Substitutions in an antibody Fv directed at a Tybeckvirinae mRNA interferase

The target is an mRNA interferase from Tybeckvirinae: MLVNNERIERGNVYYADLGERQNSRDAVQRGRRPVLVVSNNLANKYSPAITIVPLTTRNKHHLPTHVEFELPNHGEMVSNTALCEQVRTINVDQLYFKIGVLDDDIMKEVNKCLGVALSL

The starting Fv, numbered sequentially along each chain, is: VH: QVQLVQSGAEVKKPGASVKVSCKASGYTLTQLPINWMRQAPGQGLEWMGWIKPLVGKPTYADKFQGRVTFTLDTSISTAYMELSRLRSDDTAVYYCARSTTLGLGPGFPFDIWGQGTLVTVSS VL: DVVMTQSPLSLPVTLGQPASISCRSSQSLLNDDGDNYLHWYLQKPGQSPQLLIYLASKRFSGVPDRFSGSGSGTDFTLKISRVEAEDVGVYYCMQDLHKPHTFGQGTKLEIK

The predicted pose of the binder on its target:
Amino acid sequence: MLVNNERIERGNVYYADLGERQNSRDAVQRGRRPVLVVSNNLANKYSPAITIVPLTTRNKHHLPTHVEFELPNHGEMVSNTALCEQVRTINVDQLYFKIGVLDDDIMKEVNKCLGVALSL
Amino acid sequence: QVQLVQSGAEVKKPGASVKVSCKASGYTLTQLPINWMRQAPGQGLEWMGWIKPLVGKPTYADKFQGRVTFTLDTSISTAYMELSRLRSDDTAVYYCARSTTLGLGPGFPFDIWGQGTLVTVSS
Amino acid sequence: DVVMTQSPLSLPVTLGQPASISCRSSQSLLNDDGDNYLHWYLQKPGQSPQLLIYLASKRFSGVPDRFSGSGSGTDFTLKISRVEAEDVGVYYCMQDLHKPHTFGQGTKLEIK
Repeated sequence: MLVNNERIERGNVYYADLGERQNSRDAVQRGRRPVLVVSNNLANKYSPAITIVPLTTRNKHHLPTHVEFELPNHGEMVSNTALCEQVRTINVDQLYFKIGVLDDDIMKEVNKCLGVALSL
Repeated sequence: QVQLVQSGAEVKKPGASVKVSCKASGYTLTQLPINWMRQAPGQGLEWMGWIKPLVGKPTYADKFQGRVTFTLDTSISTAYMELSRLRSDDTAVYYCARSTTLGLGPGFPFDIWGQGTLVTVSS
Repeated sequence: DVVMTQSPLSLPVTLGQPASISCRSSQSLLNDDGDNYLHWYLQKPGQSPQLLIYLASKRFSGVPDRFSGSGSGTDFTLKISRVEAEDVGVYYCMQDLHKPHTFGQGTKLEIK
């Protein structure tokens, strides 16, 4: 349920609360961080559950499931990596606010990397 | 040009309720979370919780759970904090503050604060 | 709750001299993204708090460069290289990594 007519759409980037780390063995992305919406827009319109890919600015050993791109941050462009292998469902109430929208070229690479992550 | 303007000072008796308004201008209220803090006379700041804009979902600090309600009225760009069953130790200045984006970077510090609303609870 | 402990609580300083304020948290504020979720605010007399430093070390827009923040994990420091009269007020550190978000007790900076 959204407060206004705001629509959550595929390719949108939001800050989200992915919860606190439980212990040192917790290997999934946690905390307050940007996420990329990858669920289809029909699902996004009618469900409070959405599917996202977390983003990170940390240097990671590159995997075939990673998509690298730049996003603006405080007036400069900062490298981000979408971790498609960590795709997951969250509830829309975990979203803080919209940061931006990725262009079609980047989303094309995300589609490929999701396919790799899920053997599609 | 961005500002948060709060309602005026209030004097209440123990057991009553108070509703403080926080009107946003210069930006769209539903873009960013609104936080509520209070500051008892001569004391430090205390975070009471926040309301996330997309679904209007509040999160309350445990200390206030059951006594406080945060709401939004987007038609008049106003956030509200209502505190019930007031006690004398609820006497404080209450602040609303907006979490900022600071671009696409991490962190949501409070960049814009309301001017504060003094609530005095006395018999 | 994460306890934020500031030191000193009262800080008299001569104009033009440096000042340093310590903030220690009971839990690490270093997030998985490599940032420390620690912010500094100044509340001048009779005013609302205003943001000075965010994410431990980043200066908010319009804040003079005589203010700097440092530290990581549990220990943080705010420094003012040359104190001016307009710097008088109460300085608070605040963490927003753990719920509930918590403030330090405040450090009152005064000109002596």

All structures and binding changes described here are computed, and none has been confirmed by measurement.

(1) The heavy-chain V55Y variant, modelled with the target, appears to bind more weakly than the starting Fv. Val55, in CDR-H2, rests against target Asp93. Tyrosine may fit this spot less well than the compact, branched valine, but the candidate has no reliable bound structure to show how. The starting Fv remains the working design.

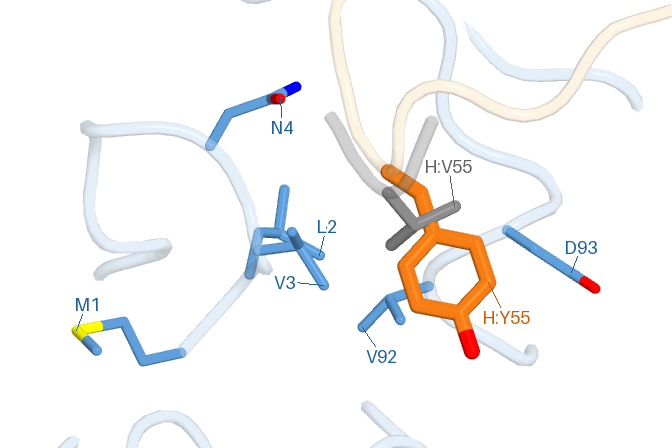
Heavy-chain V55Y near target Val3, Val92 and Asp93, with the old side chain in gray, the new one in orange and target residues in blue. Throughout, dashed lines are the polar contacts of just the one model drawn; the text follows the consensus of the predictions, so the two can differ.

(2) Predicted binding drops with heavy-chain G103S. Gly103, in CDR-H3, only grazes target His74, and the serine cannot be placed with confidence. Glycine allows backbone angles that other residues disfavor, which this loop may need. It is retained.

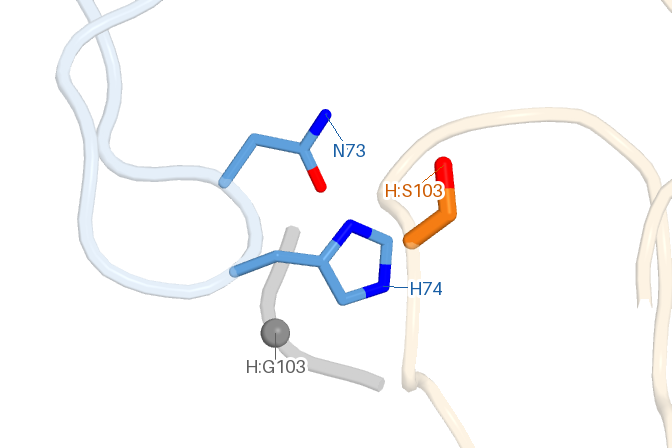
Heavy-chain G103S beside target Asn73 and His74, with the variant laid onto the earlier design's pose.

(3) Introduced together, heavy-chain F108N and light-chain D33S are predicted to impair binding. Phe108, in CDR-H3, nestles among target Tyr15, Arg32, Tyr96 and Phe97, whereas Asp33, in CDR-L1, merely brushes target Arg33, Thr57 and Arg58. Losing the aromatic ring is a plausible cause, but the new contacts are uncertain and the two effects cannot be separated. Neither substitution is kept.

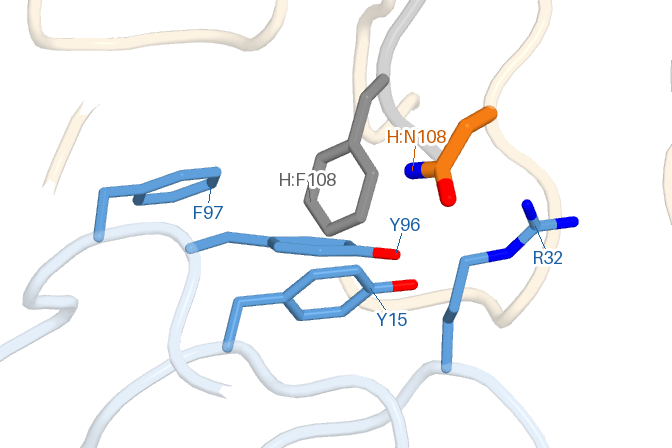
Heavy-chain F108N among target Tyr15, Arg32, Tyr96 and Phe97.

(4) With heavy-chain V55L and G56R introduced into CDR-H2, computed affinity falls. The pair lengthens the side chain that meets target Asp93 and puts a large cation in place of a glycine with no lasting target contact. No dependable structure shows which change matters, and both are discarded.

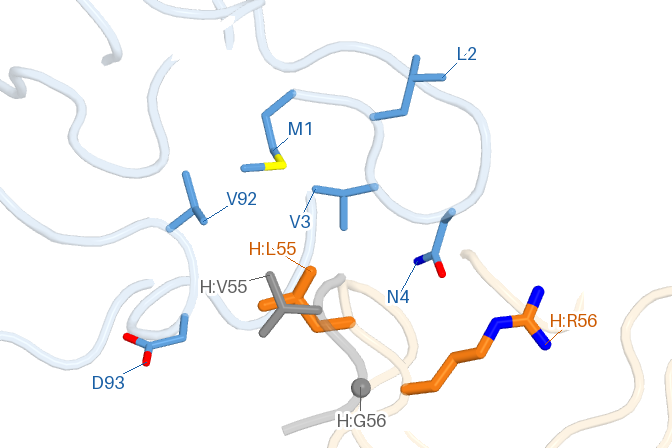
Heavy-chain V55L and G56R near target Met1 through Asn4, Val92 and Asp93.

(5) The light-chain N31W variant is expected to bind worse. Asn31, in CDR-L1, lies just within reach of target Arg32 and Arg58. Tryptophan can stack against arginine, but it may be too bulky here, and its position is unresolved. The working design is unchanged.

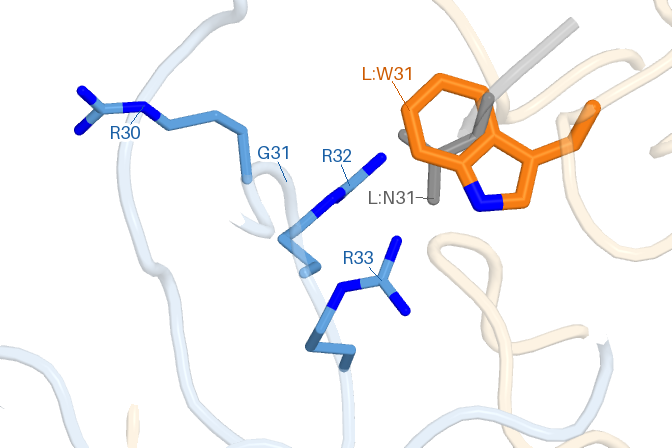
Light-chain N31W beside target Arg30, Gly31, Arg32 and Arg33.

(6) In the model, the heavy-chain F108D variant is seemingly a weaker binder. Phe108 is now replaced on its own, and the complex is poorly defined. Aspartate could in principle pair with target Arg32, but it probably cannot make up for the ring's packing against target Tyr15, Tyr96 and Phe97. Phenylalanine stays.

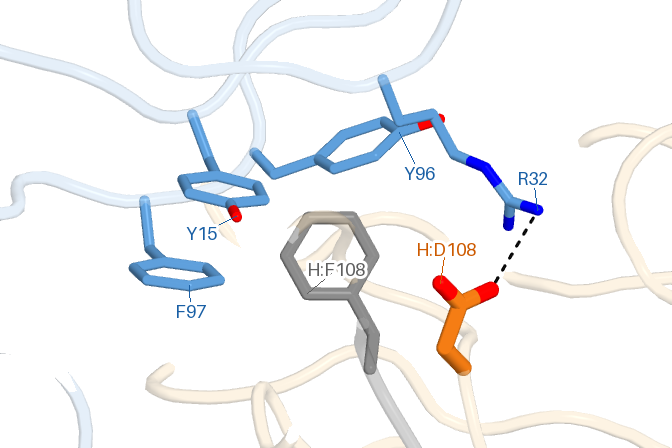
Heavy-chain F108D among target Tyr15, Arg32, Tyr96 and Phe97.

(7) Given heavy-chain K52W and G105W, computed binding drops. Lys52, in CDR-H2, hydrogen-bonds to the backbone of target Asp93 and lies against target Tyr96, while the backbone of Gly105, in CDR-H3, hydrogen-bonds to target Tyr15. Either large ring could disturb these bonds, though neither can be located reliably. The pair is rejected.

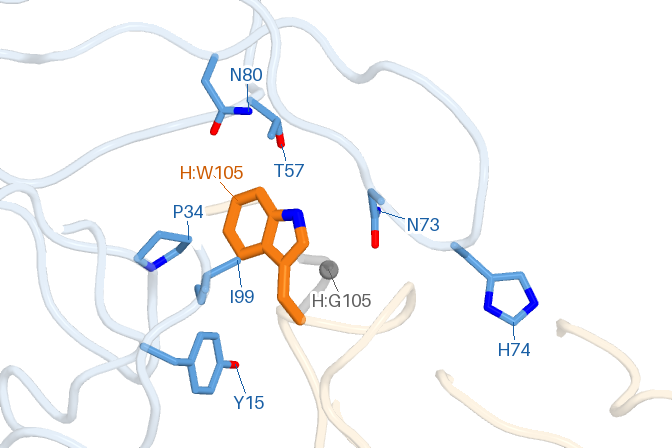
Heavy-chain G105W with nearby target residues, including Tyr15, Pro34, Asn73 and Ile99.

(8) Light-chain D33W has essentially no effect on predicted binding. Where Asp33 made only glancing contacts, Trp33 lies against target Gln29 and Arg58 and forms a backbone hydrogen bond with the latter. Light-chain Asp32, however, loses its own backbone hydrogen bond to that arginine, so gain and loss may cancel. The substitution is not carried forward.

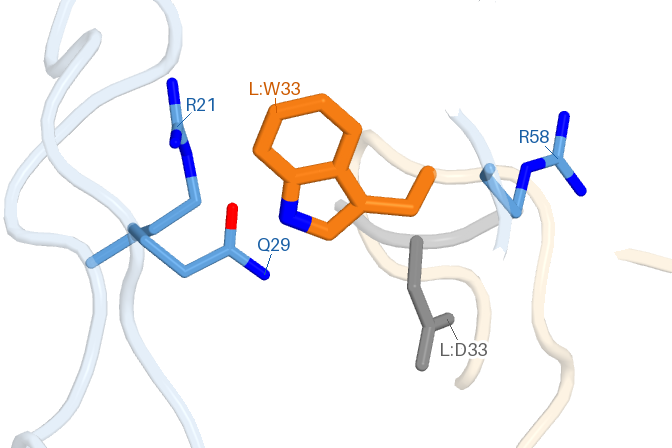
Light-chain D33W near target Arg21, Gln29 and Arg58, with the old binder laid onto the new pose.

(9) With heavy-chain T100M introduced, modelled affinity falls. Thr100, in CDR-H3, makes only marginal contact with target Phe97, and the methionine variant yields no trustworthy structure. The contacts do not explain this result. Threonine is kept.

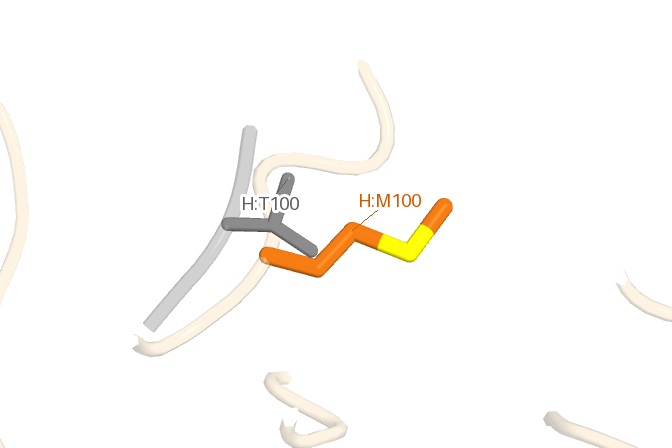
Heavy-chain T100M, with no target residue close enough to be drawn.

(10) For the heavy-chain V55A variant, binding is predicted to be worse. Alanine presumably gives up some of valine's contact with target Asp93, although its placement is uncertain. Since both a smaller and a larger residue fare worse as single substitutions, valine's size and shape appear to suit the site, and it stays.

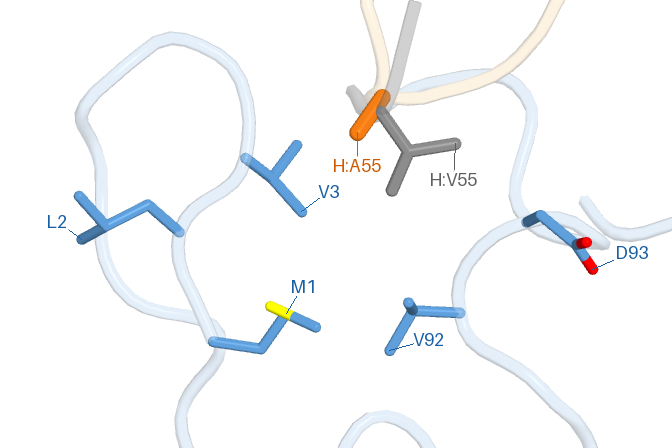
Heavy-chain V55A near target Met1 through Val3, Val92 and Asp93.

(11) The candidate carrying heavy-chain S99G and L102Y, modelled with the target, appears to be a stronger binder. Both positions lie in CDR-H3. Residue 99 has no persistent target contact before or after. Tyr102 packs against target His74 as Leu102 did, but without the leucine's backbone hydrogen bond to it. An aromatic ring may suit the histidine better, or glycine may let the loop settle differently, so neither can be credited alone. Both enter the working design.

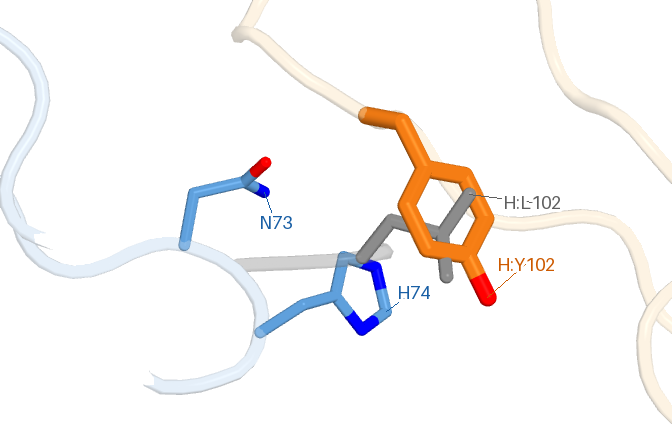
Heavy-chain L102Y beside target Asn73 and His74, with the old binder laid onto the new pose.

(12) When introduced into this working design, heavy-chain P33L greatly improves predicted binding. Leu33, in CDR-H1, presses on target Phe97 as the proline did. Around it, heavy-chain Thr30 gains a backbone-to-backbone hydrogen bond with target Lys98, and heavy-chain Pro53 comes against Phe97 while heavy-chain Leu32 leaves it. Leucine probably keeps a hydrophobic surface on the ring while freeing the loop from proline's constraint. The substitution is adopted.

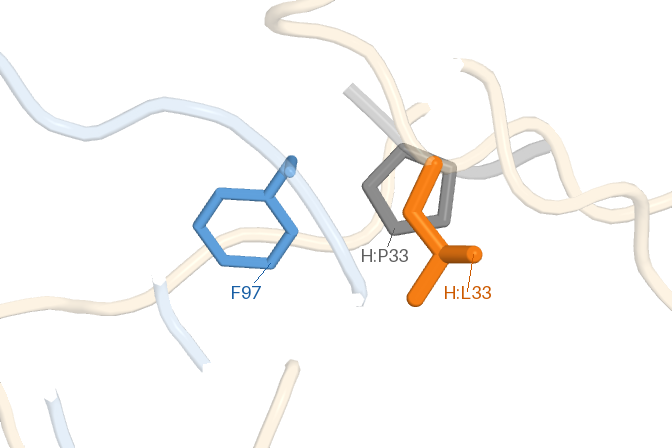
Heavy-chain P33L beside target Phe97.

(13) With heavy-chain G99W introduced, computed affinity falls sharply. Gly99 by now lightly touches target Phe97, whereas Trp99 reaches target Tyr15, Arg32 and Tyr96, and packing is also added at heavy-chain Leu33, Lys57 and Leu104. However, heavy-chain Thr30, Thr101 and Gly103 lose their backbone hydrogen bonds to target Lys98, His74 and Asn73, respectively. The bulky ring seems to shift the loops at a cost that the extra packing does not repay. Glycine is retained.

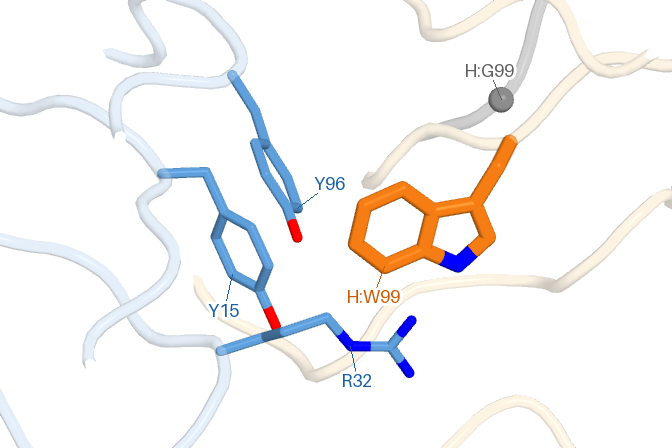
Heavy-chain G99W among target Tyr15, Arg32 and Tyr96.

(14) The heavy-chain L32A variant is expected to bind better. Leu32, in CDR-H1, no longer has a stable target contact, and Ala32 just skims target Phe97. The larger changes are elsewhere in the heavy chain: Leu33 reaches target Tyr96, Lys52 hydrogen-bonds to the backbone of target Leu95, and Leu54 meets target Leu2. In exchange, Thr30 loses its bond to target Lys98, and Pro53 leaves target Tyr96 and Phe97. The benefit is probably indirect, with the smaller side chain letting neighboring loops reseat. Ala32 joins the working design.

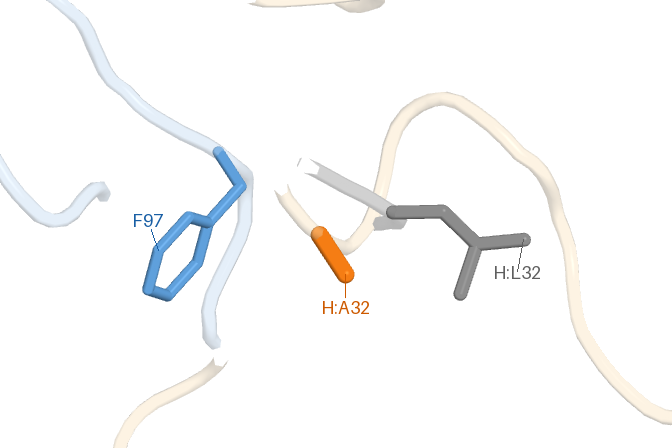
Heavy-chain L32A beside target Phe97.

(15) The variant with heavy-chain K57Y and Y102L is modelled as a weaker binder. In CDR-H2, the salt bridge from Lys57 to target Asp93 gives way to a faint tyrosine contact, while the restored Leu102 still rests on target His74. Heavy-chain Lys52 loses its bond to target Leu95, and heavy-chain Leu104 trades target Ile99 for Thr57. The lost charge pair, the lost ring at 102 or both may be responsible. Neither substitution is kept.

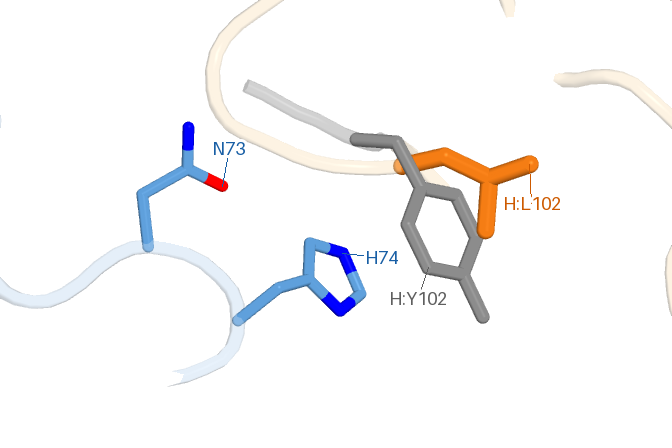
Heavy-chain Y102L beside target Asn73 and His74.

The best design overall is candidate 14, which carries heavy-chain L32A, P33L, S99G and L102Y and is predicted to bind far better than the starting Fv. Its sequence is: VH: QVQLVQSGAEVKKPGASVKVSCKASGYTLTQALINWMRQAPGQGLEWMGWIKPLVGKPTYADKFQGRVTFTLDTSISTAYMELSRLRSDDTAVYYCARGTTYGLGPGFPFDIWGQGTLVTVSS VL: DVVMTQSPLSLPVTLGQPASISCRSSQSLLNDDGDNYLHWYLQKPGQSPQLLIYLASKRFSGVPDRFSGSGSGTDFTLKISRVEAEDVGVYYCMQDLHKPHTFGQGTKLEIK

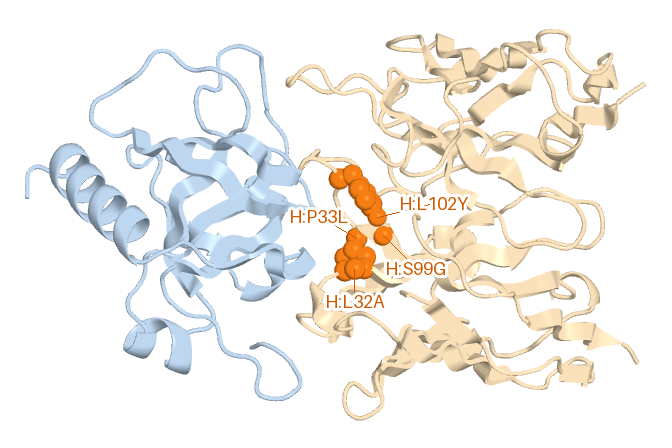
The final complex, with the target in pale blue, the binder in pale orange and the side chains that differ from the start as orange spheres.

The predictions favor a binder that covers target Tyr15, Tyr96 and Phe97 with hydrophobic and aromatic side chains, here heavy-chain Leu33, Trp50, Leu54 and Phe108. Near target Asp93, they favor a compact valine at heavy-chain 55, flanked by Lys52 bonding to the target backbone and Lys57 pairing with the carboxylate. In CDR-H3, Tyr102 meets target His74, Leu104 lies against target Leu71, Val78 and Ile99, and the loop backbone hydrogen-bonds to target Tyr15, Arg32, Asn73 and His74. The light chain supplies acids, with Asp32, Asp35 and Asp96 pairing with target Arg21, Arg58 and Arg32, respectively.

Small residues are favored at heavy-chain 32, 99 and 103. The predictions argue against replacing heavy-chain Phe108 with an acid, resizing heavy-chain Val55, or adding bulk at heavy-chain 99 or 100 or light-chain 31. Extra packing alone does not ensure stronger predicted binding, particularly when backbone hydrogen bonds are lost to make room for it.